# Mutating a nanobody against a DM2 domain-containing protein

The target was a DM2 domain-containing protein: MHAPVQPSPELGAVVGNDRLPRSEVISKVWAYIKSNDLQNPENKREILADENLKKVFGKDKVTMFEMNKYISAHVKA

The starting nanobody, numbered sequentially along its chain, was: QVQLQESGGGLVQAGGSLRLSCAVSGITFSDSGFYWYRQAPGKQRELVAIILLDDFIDYADSAKGRFTISRDNTKNTVYLQMDNLKPEDTAVYYCNAEDDDGDYWGQGTQVTVSS

The two are predicted to dock like this:
Amino acid sequence: MHAPVQPSPELGAVVGNDRLPRSEVISKVWAYIKSNDLQNPENKREILADENLKKVFGKDKVTMFEMNKYISAHVKA
Amino acid sequence: QVQLQESGGGLVQAGGSLRLSCAVSGITFSDSGFYWYRQAPGKQRELVAIILLDDFIDYADSAKGRFTISRDNTKNTVYLQMDNLKPEDTAVYYCNAEDDDGDYWGQGTQVTVSS
């Protein structure tokens, strides 16, 4: 958690390619989602993936819990 | 077998505080994410606060600075501390849990804020 992790190339399109703490990676993805209005207005726990996030999630729609899991799969220590 | 039981709602005057609790059983609490939603009469249910793994926390704009979500893994309980309550906070508040197998909802607790 405290040690920096390396985002994958796909995740890097959202958070950049620098090594970052995992908590900062998650915060950056969340900031991206909010700034791009990617929450489903009908159910705000759901994220409607744009082109960049679709490459990370592998699908068009995920819950915030699933998002957290997919982000974890896209970082390396 | 999964049960989410909200409590702590009630009637409170504007400017007051309430602490909601959500007691959770039937899932692995420490591996779950938790949400508080609310639904006012005639409105769609809206997300209020989020606590996920690794203590990721976020709030709806309407809750920021006034509401605090927390969890106690030893008591398998999620909390929503609500301060500086306003009449527009009047709603049924729902606890929602999510794990790898699905998501689960409580039955809700009524919060009524009078002016």

No experiment stands behind these structures or binding outcomes; all are computed predictions.

## 1. Asp99→Arg

The Asp99→Arg variant was predicted to bind about as well as the starting design, which remained the baseline. Either side chain at this CDR3 position only grazed target Phe65. A few contacts shifted elsewhere, but with no charged partner for residue 99, reversing its charge apparently mattered little.

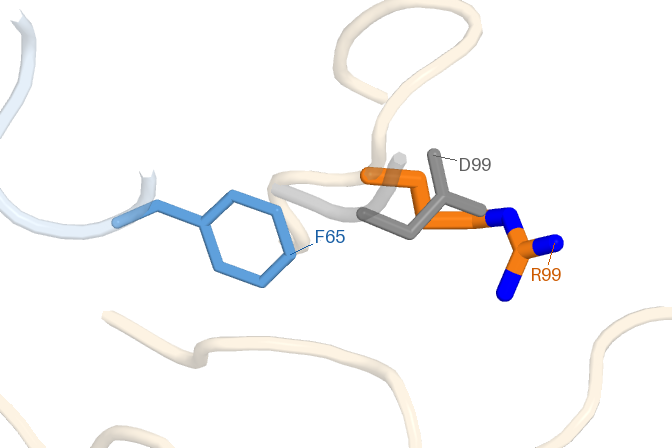
Asp99→Arg beside target Phe65, with the old side chain gray, the new one orange and target residues blue. Dashes in these pictures mark polar contacts in a single prediction; the text counts only contacts that most of the models share.

## 2. Asp54→Tyr

For Asp54→Tyr, predicted affinity was retained. In CDR2, the aspartate had scarcely reached target Arg22, whereas the larger ring lay against both Arg22 and Ser72. Binder Leu47 and Asp103 meanwhile stopped packing against target Lys44 and Arg45, respectively, perhaps offsetting the gain. The mutation was not kept.

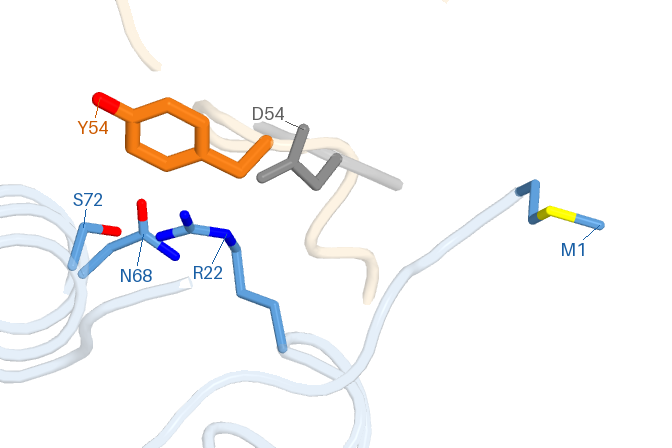
Asp54→Tyr with target Met1, Arg22, Asn68 and Ser72.

## 3. Tyr35→Leu/Phe56→Pro

Next came Tyr35→Leu/Phe56→Pro, and modelled binding worsened, leaving the baseline unchanged. Tyr35 in CDR1 had rested against target Arg45 and hydrogen-bonded to the Phe65 backbone, while Phe56 in CDR2 had covered target Ile26 and Trp30. The variant could not be placed reliably on the target. Losing either aromatic ring could have been responsible, as could proline's constraint on the backbone.

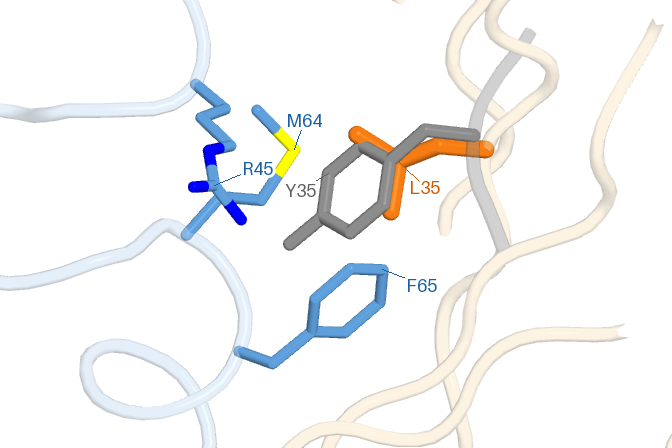
Tyr35→Leu with target Arg45, Met64 and Phe65.

## 4. Gly33→Pro/Asp100→Glu

Gly33→Pro/Asp100→Glu yielded a tighter predicted binder and became the baseline. Gly33 in CDR1 had hardly met target Phe65, but the proline ring settled against both Met64 and Phe65. In CDR3, Asp100's salt bridge to target Lys69 gave way to Glu100 packing against Phe65.

The whole pose shifted. Among other changes, the binder's Asp31 backbone and Tyr37 gained hydrogen bonds to target Asn68 and Arg45, respectively, while binder Tyr35 lost its bond to the Phe65 backbone. Better coverage of the hydrophobic Met64 and Phe65 patch was a plausible cause, though neither mutation was tested alone.

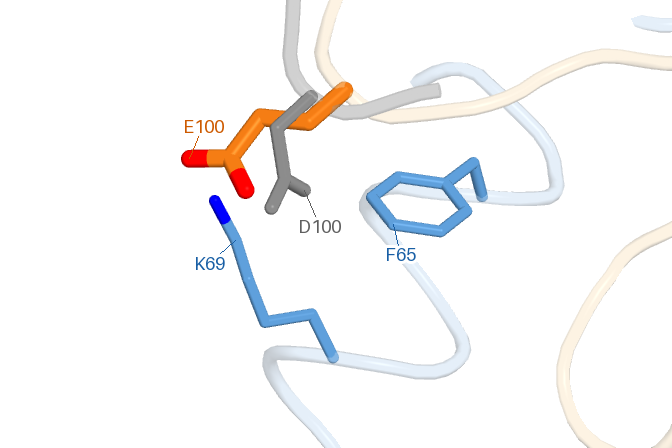
Asp100→Glu with target Phe65 and Lys69.

## 5. Pro33→Ala/Ile57→Thr/Asp58→Arg

With Pro33→Ala/Ile57→Thr/Asp58→Arg in place, predicted binding was far worse than the baseline's, and the variant was dropped. No dependable pose emerged. Alanine removed the ring that had met target Met64 and Phe65, whereas Ile57 in CDR2 had only brushed target Trp30. Its neighbor Asp58 had leaned on Trp30, hydrogen-bonded to target Gln39 and paired with Lys44. An arginine might have repelled that lysine, but the three effects could not be separated.

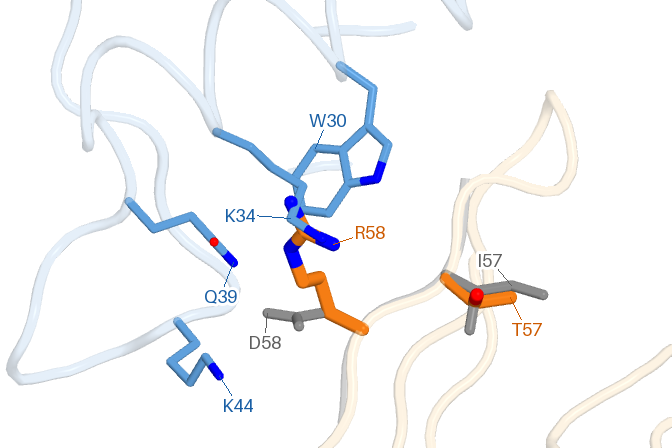
Asp58→Arg and Ile57→Thr laid onto the earlier pose, with target Trp30, Lys34, Gln39 and Lys44.

## 6. Ile50→Val/Ile57→Leu/Asp99→Ser

The Ile50→Val/Ile57→Leu/Asp99→Ser variant was expected to bind less avidly than the baseline and was set aside. Ile50 in CDR2 had spanned target Lys44, Arg45 and Met64; valine, one carbon shorter, only just reached Met64. Positions 57 and 99 made little contact before or after, so the shortening was the likeliest cause. Binder Asp55 and Asp58 also lost their hydrogen bonds to target Ser27 and Gln39.

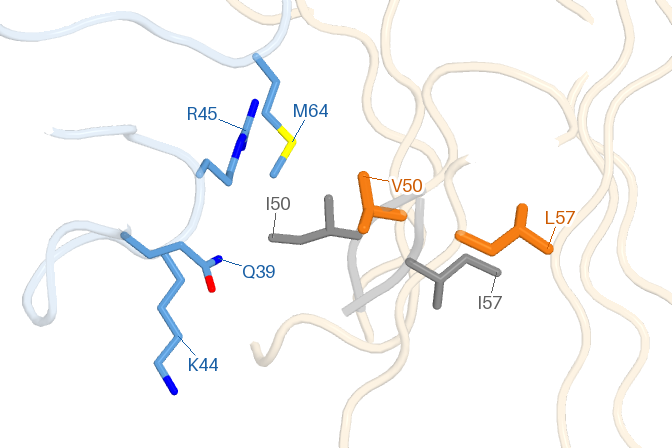
Ile50→Val and Ile57→Leu with target Gln39, Lys44, Arg45 and Met64.

## 7. Tyr35→Thr/Leu52→Gln/Glu98→Val

For Tyr35→Thr/Leu52→Gln/Glu98→Val, computed affinity fell steeply, and the baseline stood. Binder Tyr35 had lain against target Arg45, and Leu52 in CDR2 against target Asn68. Glu98 in CDR3 had held the target through a salt bridge to Arg45, a hydrogen bond to Thr63 and packing with Phe65. The variant had no trustworthy pose, but taking both a ring and a countercharge away from Arg45 was probably costly.

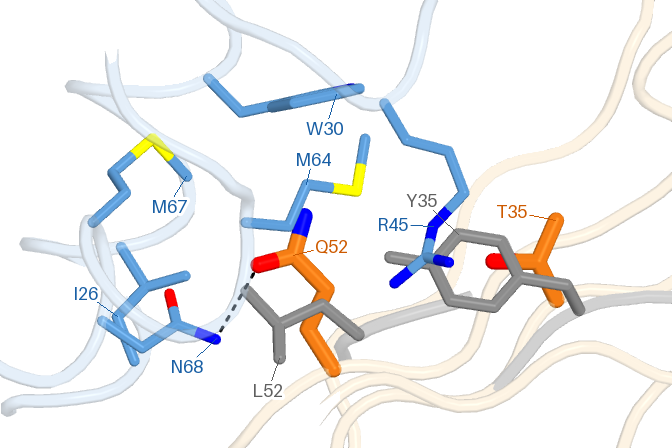
Leu52→Gln and Tyr35→Thr with target Ile26, Trp30, Arg45, Met64, Met67 and Asn68.

## 8. Asp55→Tyr

The next mutation was Asp55→Tyr, and predicted binding held. This CDR2 position exchanged a hydrogen bond to target Ser27 for packing against the helical residues Ser23 and Ile26, and binder Phe56 picked up target Ile33. Trading a polar contact for ring packing seemed to come out even, and the baseline kept its aspartate.

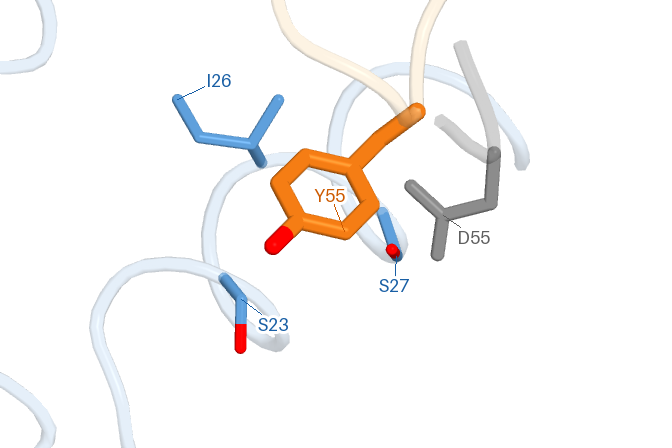
Asp55→Tyr with target Ser23, Ile26 and Ser27.

## 9. Asp58→Tyr

Asp58→Tyr gave a binder modelled as equivalent to the baseline and was not adopted here. The ring lay against target Trp30, Gln39 and Lys44, keeping the aspartate's partners without its hydrogen bond or salt bridge. Lys44 also lost contact with binder Ile50 and the Tyr59 backbone. A negative charge at 58 thus appeared dispensable when a broad ring took its place.

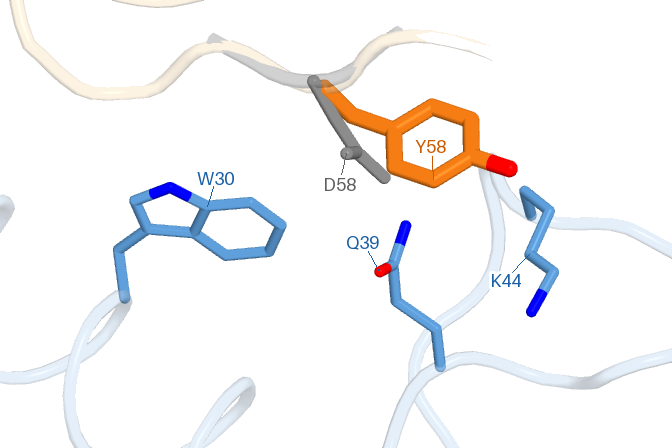
Asp58→Tyr with target Trp30, Gln39 and Lys44.

## 10. Pro33→Ile/Asp55→Glu

With Pro33→Ile/Asp55→Glu, the nanobody was predicted to engage the target far more weakly, and both mutations were discarded. The baseline had set Pro33 against target Met64 and Phe65 and bonded Asp55 to target Ser27; the variant's placement was too uncertain to compare. Since position 55 had tolerated tyrosine, suspicion fell on the branched isoleucine, which may have crowded the patch or altered the shape of CDR1.

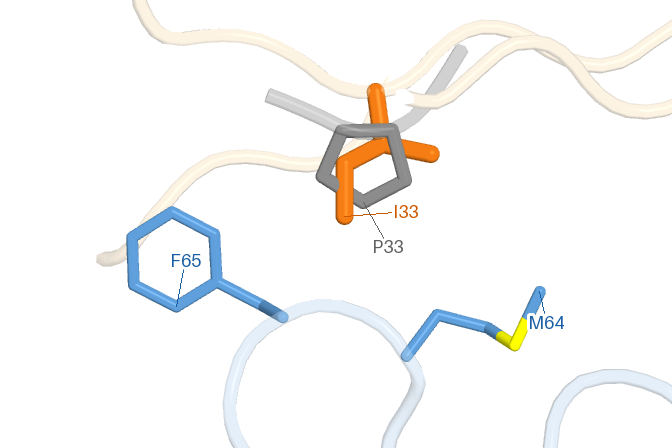
Pro33→Ile with target Met64 and Phe65.

## 11. Tyr35→Arg/Asp103→Glu

The Tyr35→Arg/Asp103→Glu variant was computed to bind far less avidly and was not kept. Both original residues had held target Arg45, Tyr35 by packing and Asp103, in CDR3, by a salt bridge. No convincing pose was found. Arg35 would presumably have put a like charge beside Arg45, and the longer glutamate may have misplaced the bridging carboxylate.

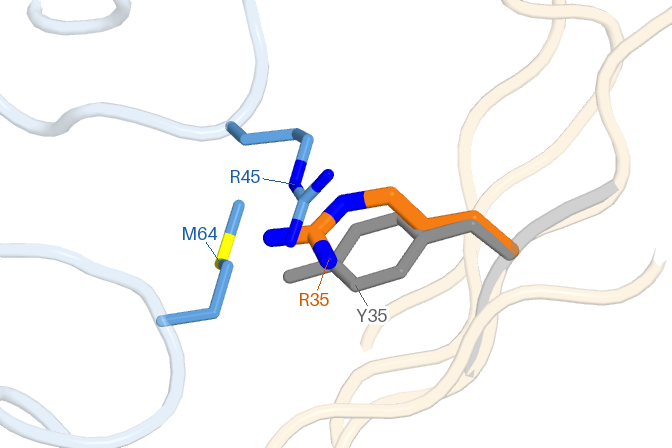
Tyr35→Arg laid onto the earlier pose, with target Arg45 and Met64.

## 12. Phe56→Tyr

For Phe56→Tyr, predicted affinity diminished, so phenylalanine stayed. Its ring had nestled among target Ile26, Trp30, Met64 and Met67, of which tyrosine retained only Trp30. The sole chemical difference was a hydroxyl, suggesting that this hydrophobic pocket had no room or no hydrogen-bonding partner for a polar tip.

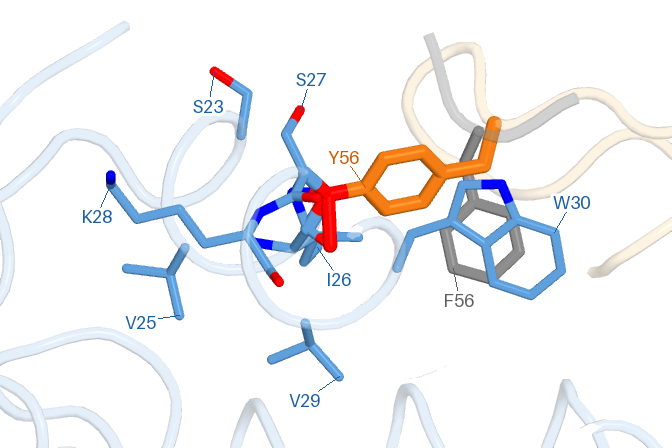
Phe56→Tyr with target residues including Ser23, Ile26, Ser27 and Trp30.

## 13. Asp55→Tyr/Asp58→Tyr/Asp99→Arg

Then came Asp55→Tyr/Asp58→Tyr/Asp99→Arg, and modelled binding improved, making this the baseline. Tyr55 traded the bond to target Ser27 for packing with Ser23 and Ile26. Tyr58 replaced the aspartate's polar links with packing across target Trp30, Gln39 and Lys44, and Arg99 now leaned on target Phe65. Binder Tyr35 also reached target Met64, and binder Glu98 bonded to the Phe65 backbone, although some contacts with target Lys44 and Ile26 lapsed.

Each mutation had been neutral alone, Asp99→Arg on the starting design. Small gains may have added up, or the shifted pose may have given the arginine a surface it had previously lacked.

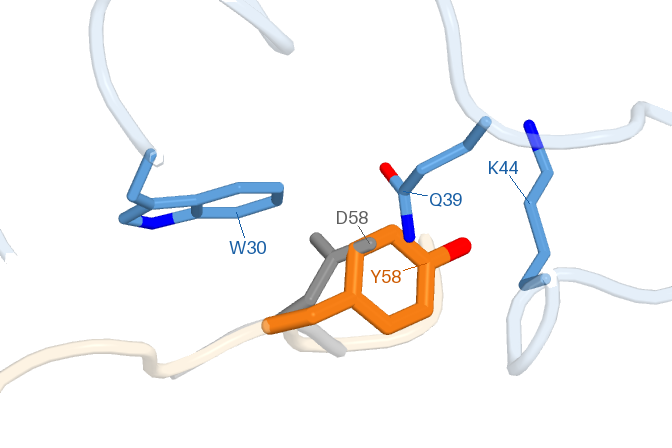
Asp58→Tyr beside target Trp30, Gln39 and Lys44.

## 14. Asp31→Leu

Asp31→Leu produced a looser predicted binder and was rejected. In CDR1, Asp31 had only skimmed target Phe65 and Asn68, and leucine stayed marginally in touch with Asn68. Binder Asn96 even gained a hydrogen bond to target Arg45. The contacts did not explain the loss.

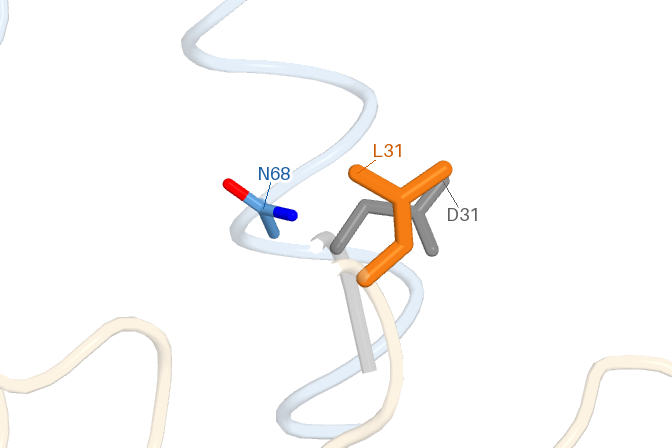
Asp31→Leu with target Asn68.

## 15. Tyr58→Pro/Arg99→Tyr

With Tyr58→Pro/Arg99→Tyr in place, computed binding was far poorer, and the baseline was retained. Tyr99 still rested on target Phe65, but Pro58 gave up target Trp30, Gln39 and Lys44. Despite some new CDR2 contacts, binder Ile50 came away from target Arg45 and Met64, and binder Tyr35 lost its hydrogen bond to Arg45. Proline was the likelier culprit, perhaps distorting the backbone as well as removing the aromatic ring.

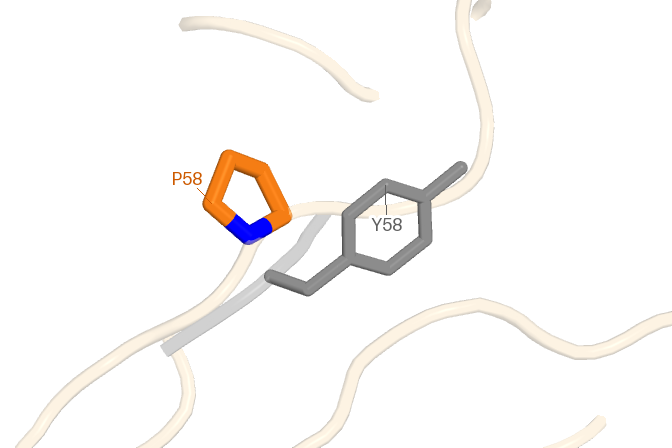
Tyr58→Pro, with the old binder laid onto the new pose and no target residue close enough to draw.

## 16. Asn96→Ser

The Asn96→Ser variant was predicted to bind more avidly and became the baseline. Asn96 in CDR3 had made only glancing contact with target Arg45, and serine made no persistent contact, so the contacts offered no explanation. Conceivably the smaller side chain left Arg45 more room among its other partners.

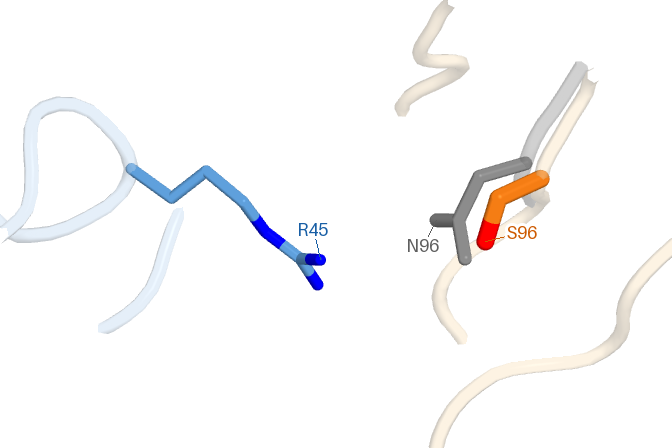
Asn96→Ser with target Arg45.

## 17. Tyr58→Arg/Arg99→Ala

For Tyr58→Arg/Arg99→Ala, expected affinity dropped sharply, and neither mutation was carried forward. Arg58 lay on target Trp30 instead of Gln39 and Lys44, while Ala99 scarcely reached target Phe65. Binder Tyr35 again lost its bond to target Arg45, and binder Ile50 its packing with Arg45 and Met64. New contacts from binder Tyr55 and Phe56 to target Ile26 evidently did not compensate.

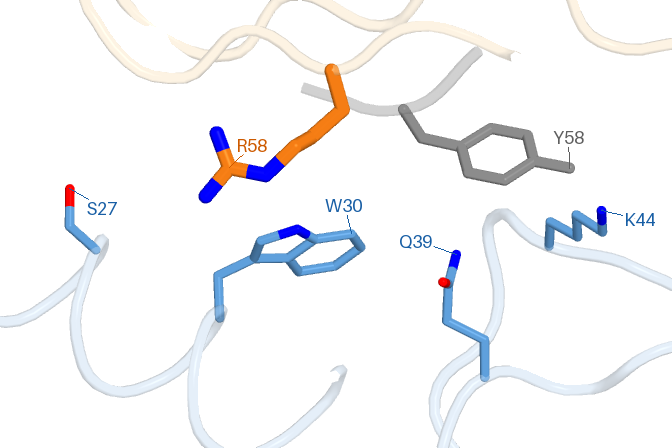
Tyr58→Arg with target Ser27, Trp30, Gln39 and Lys44.

## 18. Tyr58→Arg/Arg99→Asp

Tyr58→Arg/Arg99→Asp followed, and predicted binding worsened greatly, so the baseline stood. Arg58 left target Gln39 and Lys44 for Trp30 and a hydrogen bond to Ser27. Asp99 only brushed target Phe65, and binder Tyr35 and Ile50 again lost contacts with target Arg45. Every variant carrying Arg58 had fared badly, consistent with repulsion near target Lys44, although that mutation was never isolated.

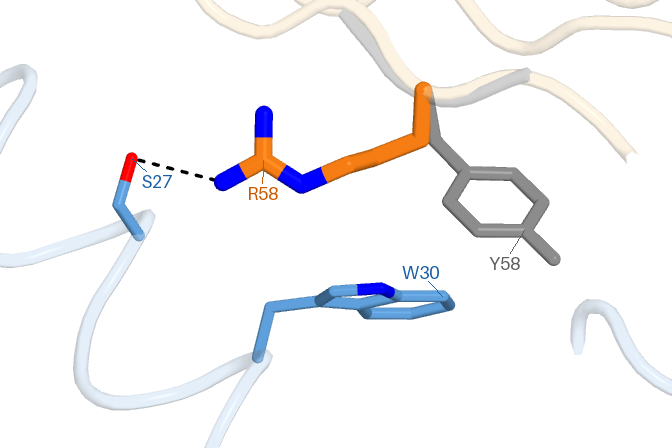
Tyr58→Arg with target Ser27 and Trp30, the old binder laid onto the new pose.

## 19. Thr28→Ser

Thr28→Ser yielded a binder predicted to match the baseline and was not kept. Neither side chain at this CDR1 position made lasting contact with the target, so the missing methyl group presumably had little to affect.

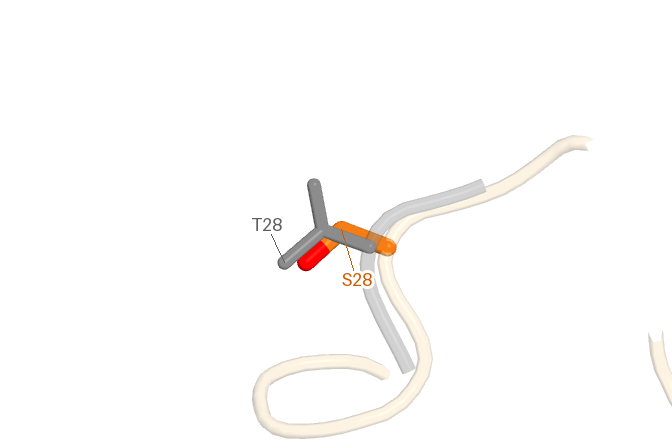
Thr28→Ser, with no target residue close enough to draw.

## The best design

The best design was variant 16, carrying Gly33→Pro/Asp55→Tyr/Asp58→Tyr/Asn96→Ser/Asp99→Arg/Asp100→Glu. It was predicted to bind far better than the start, with moderate confidence in the modelled interface.

Its sequence was: QVQLQESGGGLVQAGGSLRLSCAVSGITFSDSPFYWYRQAPGKQRELVAIILLDYFIYYADSAKGRFTISRDNTKNTVYLQMDNLKPEDTAVYYCSAEREDGDYWGQGTQVTVSS

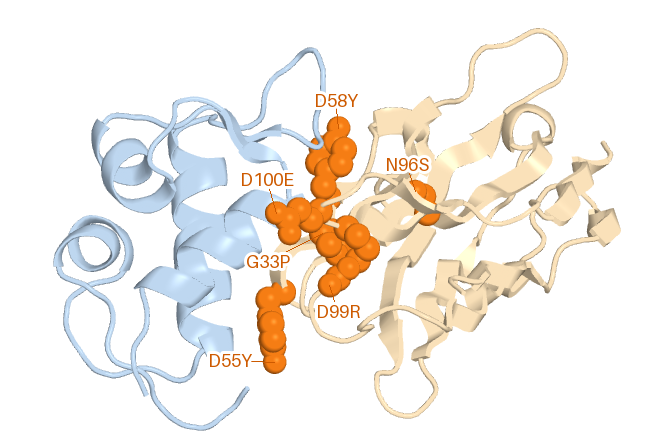
The final complex, with the target pale blue, the binder pale orange and side chains that differ from the start as orange spheres.

## What the predictions favored

The predictions favored surrounding target Arg45 with rings and acids: binder Tyr35 and Tyr37 supplied hydrogen bonds, Glu98 and Asp103 salt bridges, and Ile50 packing. Target Met64 and Phe65 suited a compact proline at binder position 33. The long side chains of binder Glu98, Arg99 and Glu100 also lined Phe65, and in the final model Glu100 paired with target Lys69.

In CDR2, the clearest preference was for a nonpolar phenylalanine at 56, against target Trp30, Met64 and Met67. Tyrosines at 55 and 58 helped as a set with Arg99, and a small serine was preferred at CDR3 position 96.

The predictions argued directly against Tyr56 and Leu31 in the binder. From combined mutations only, they also argued against replacing Pro33, Tyr35 or the acids around target Arg45, shortening Ile50, and putting arginine or proline at 58.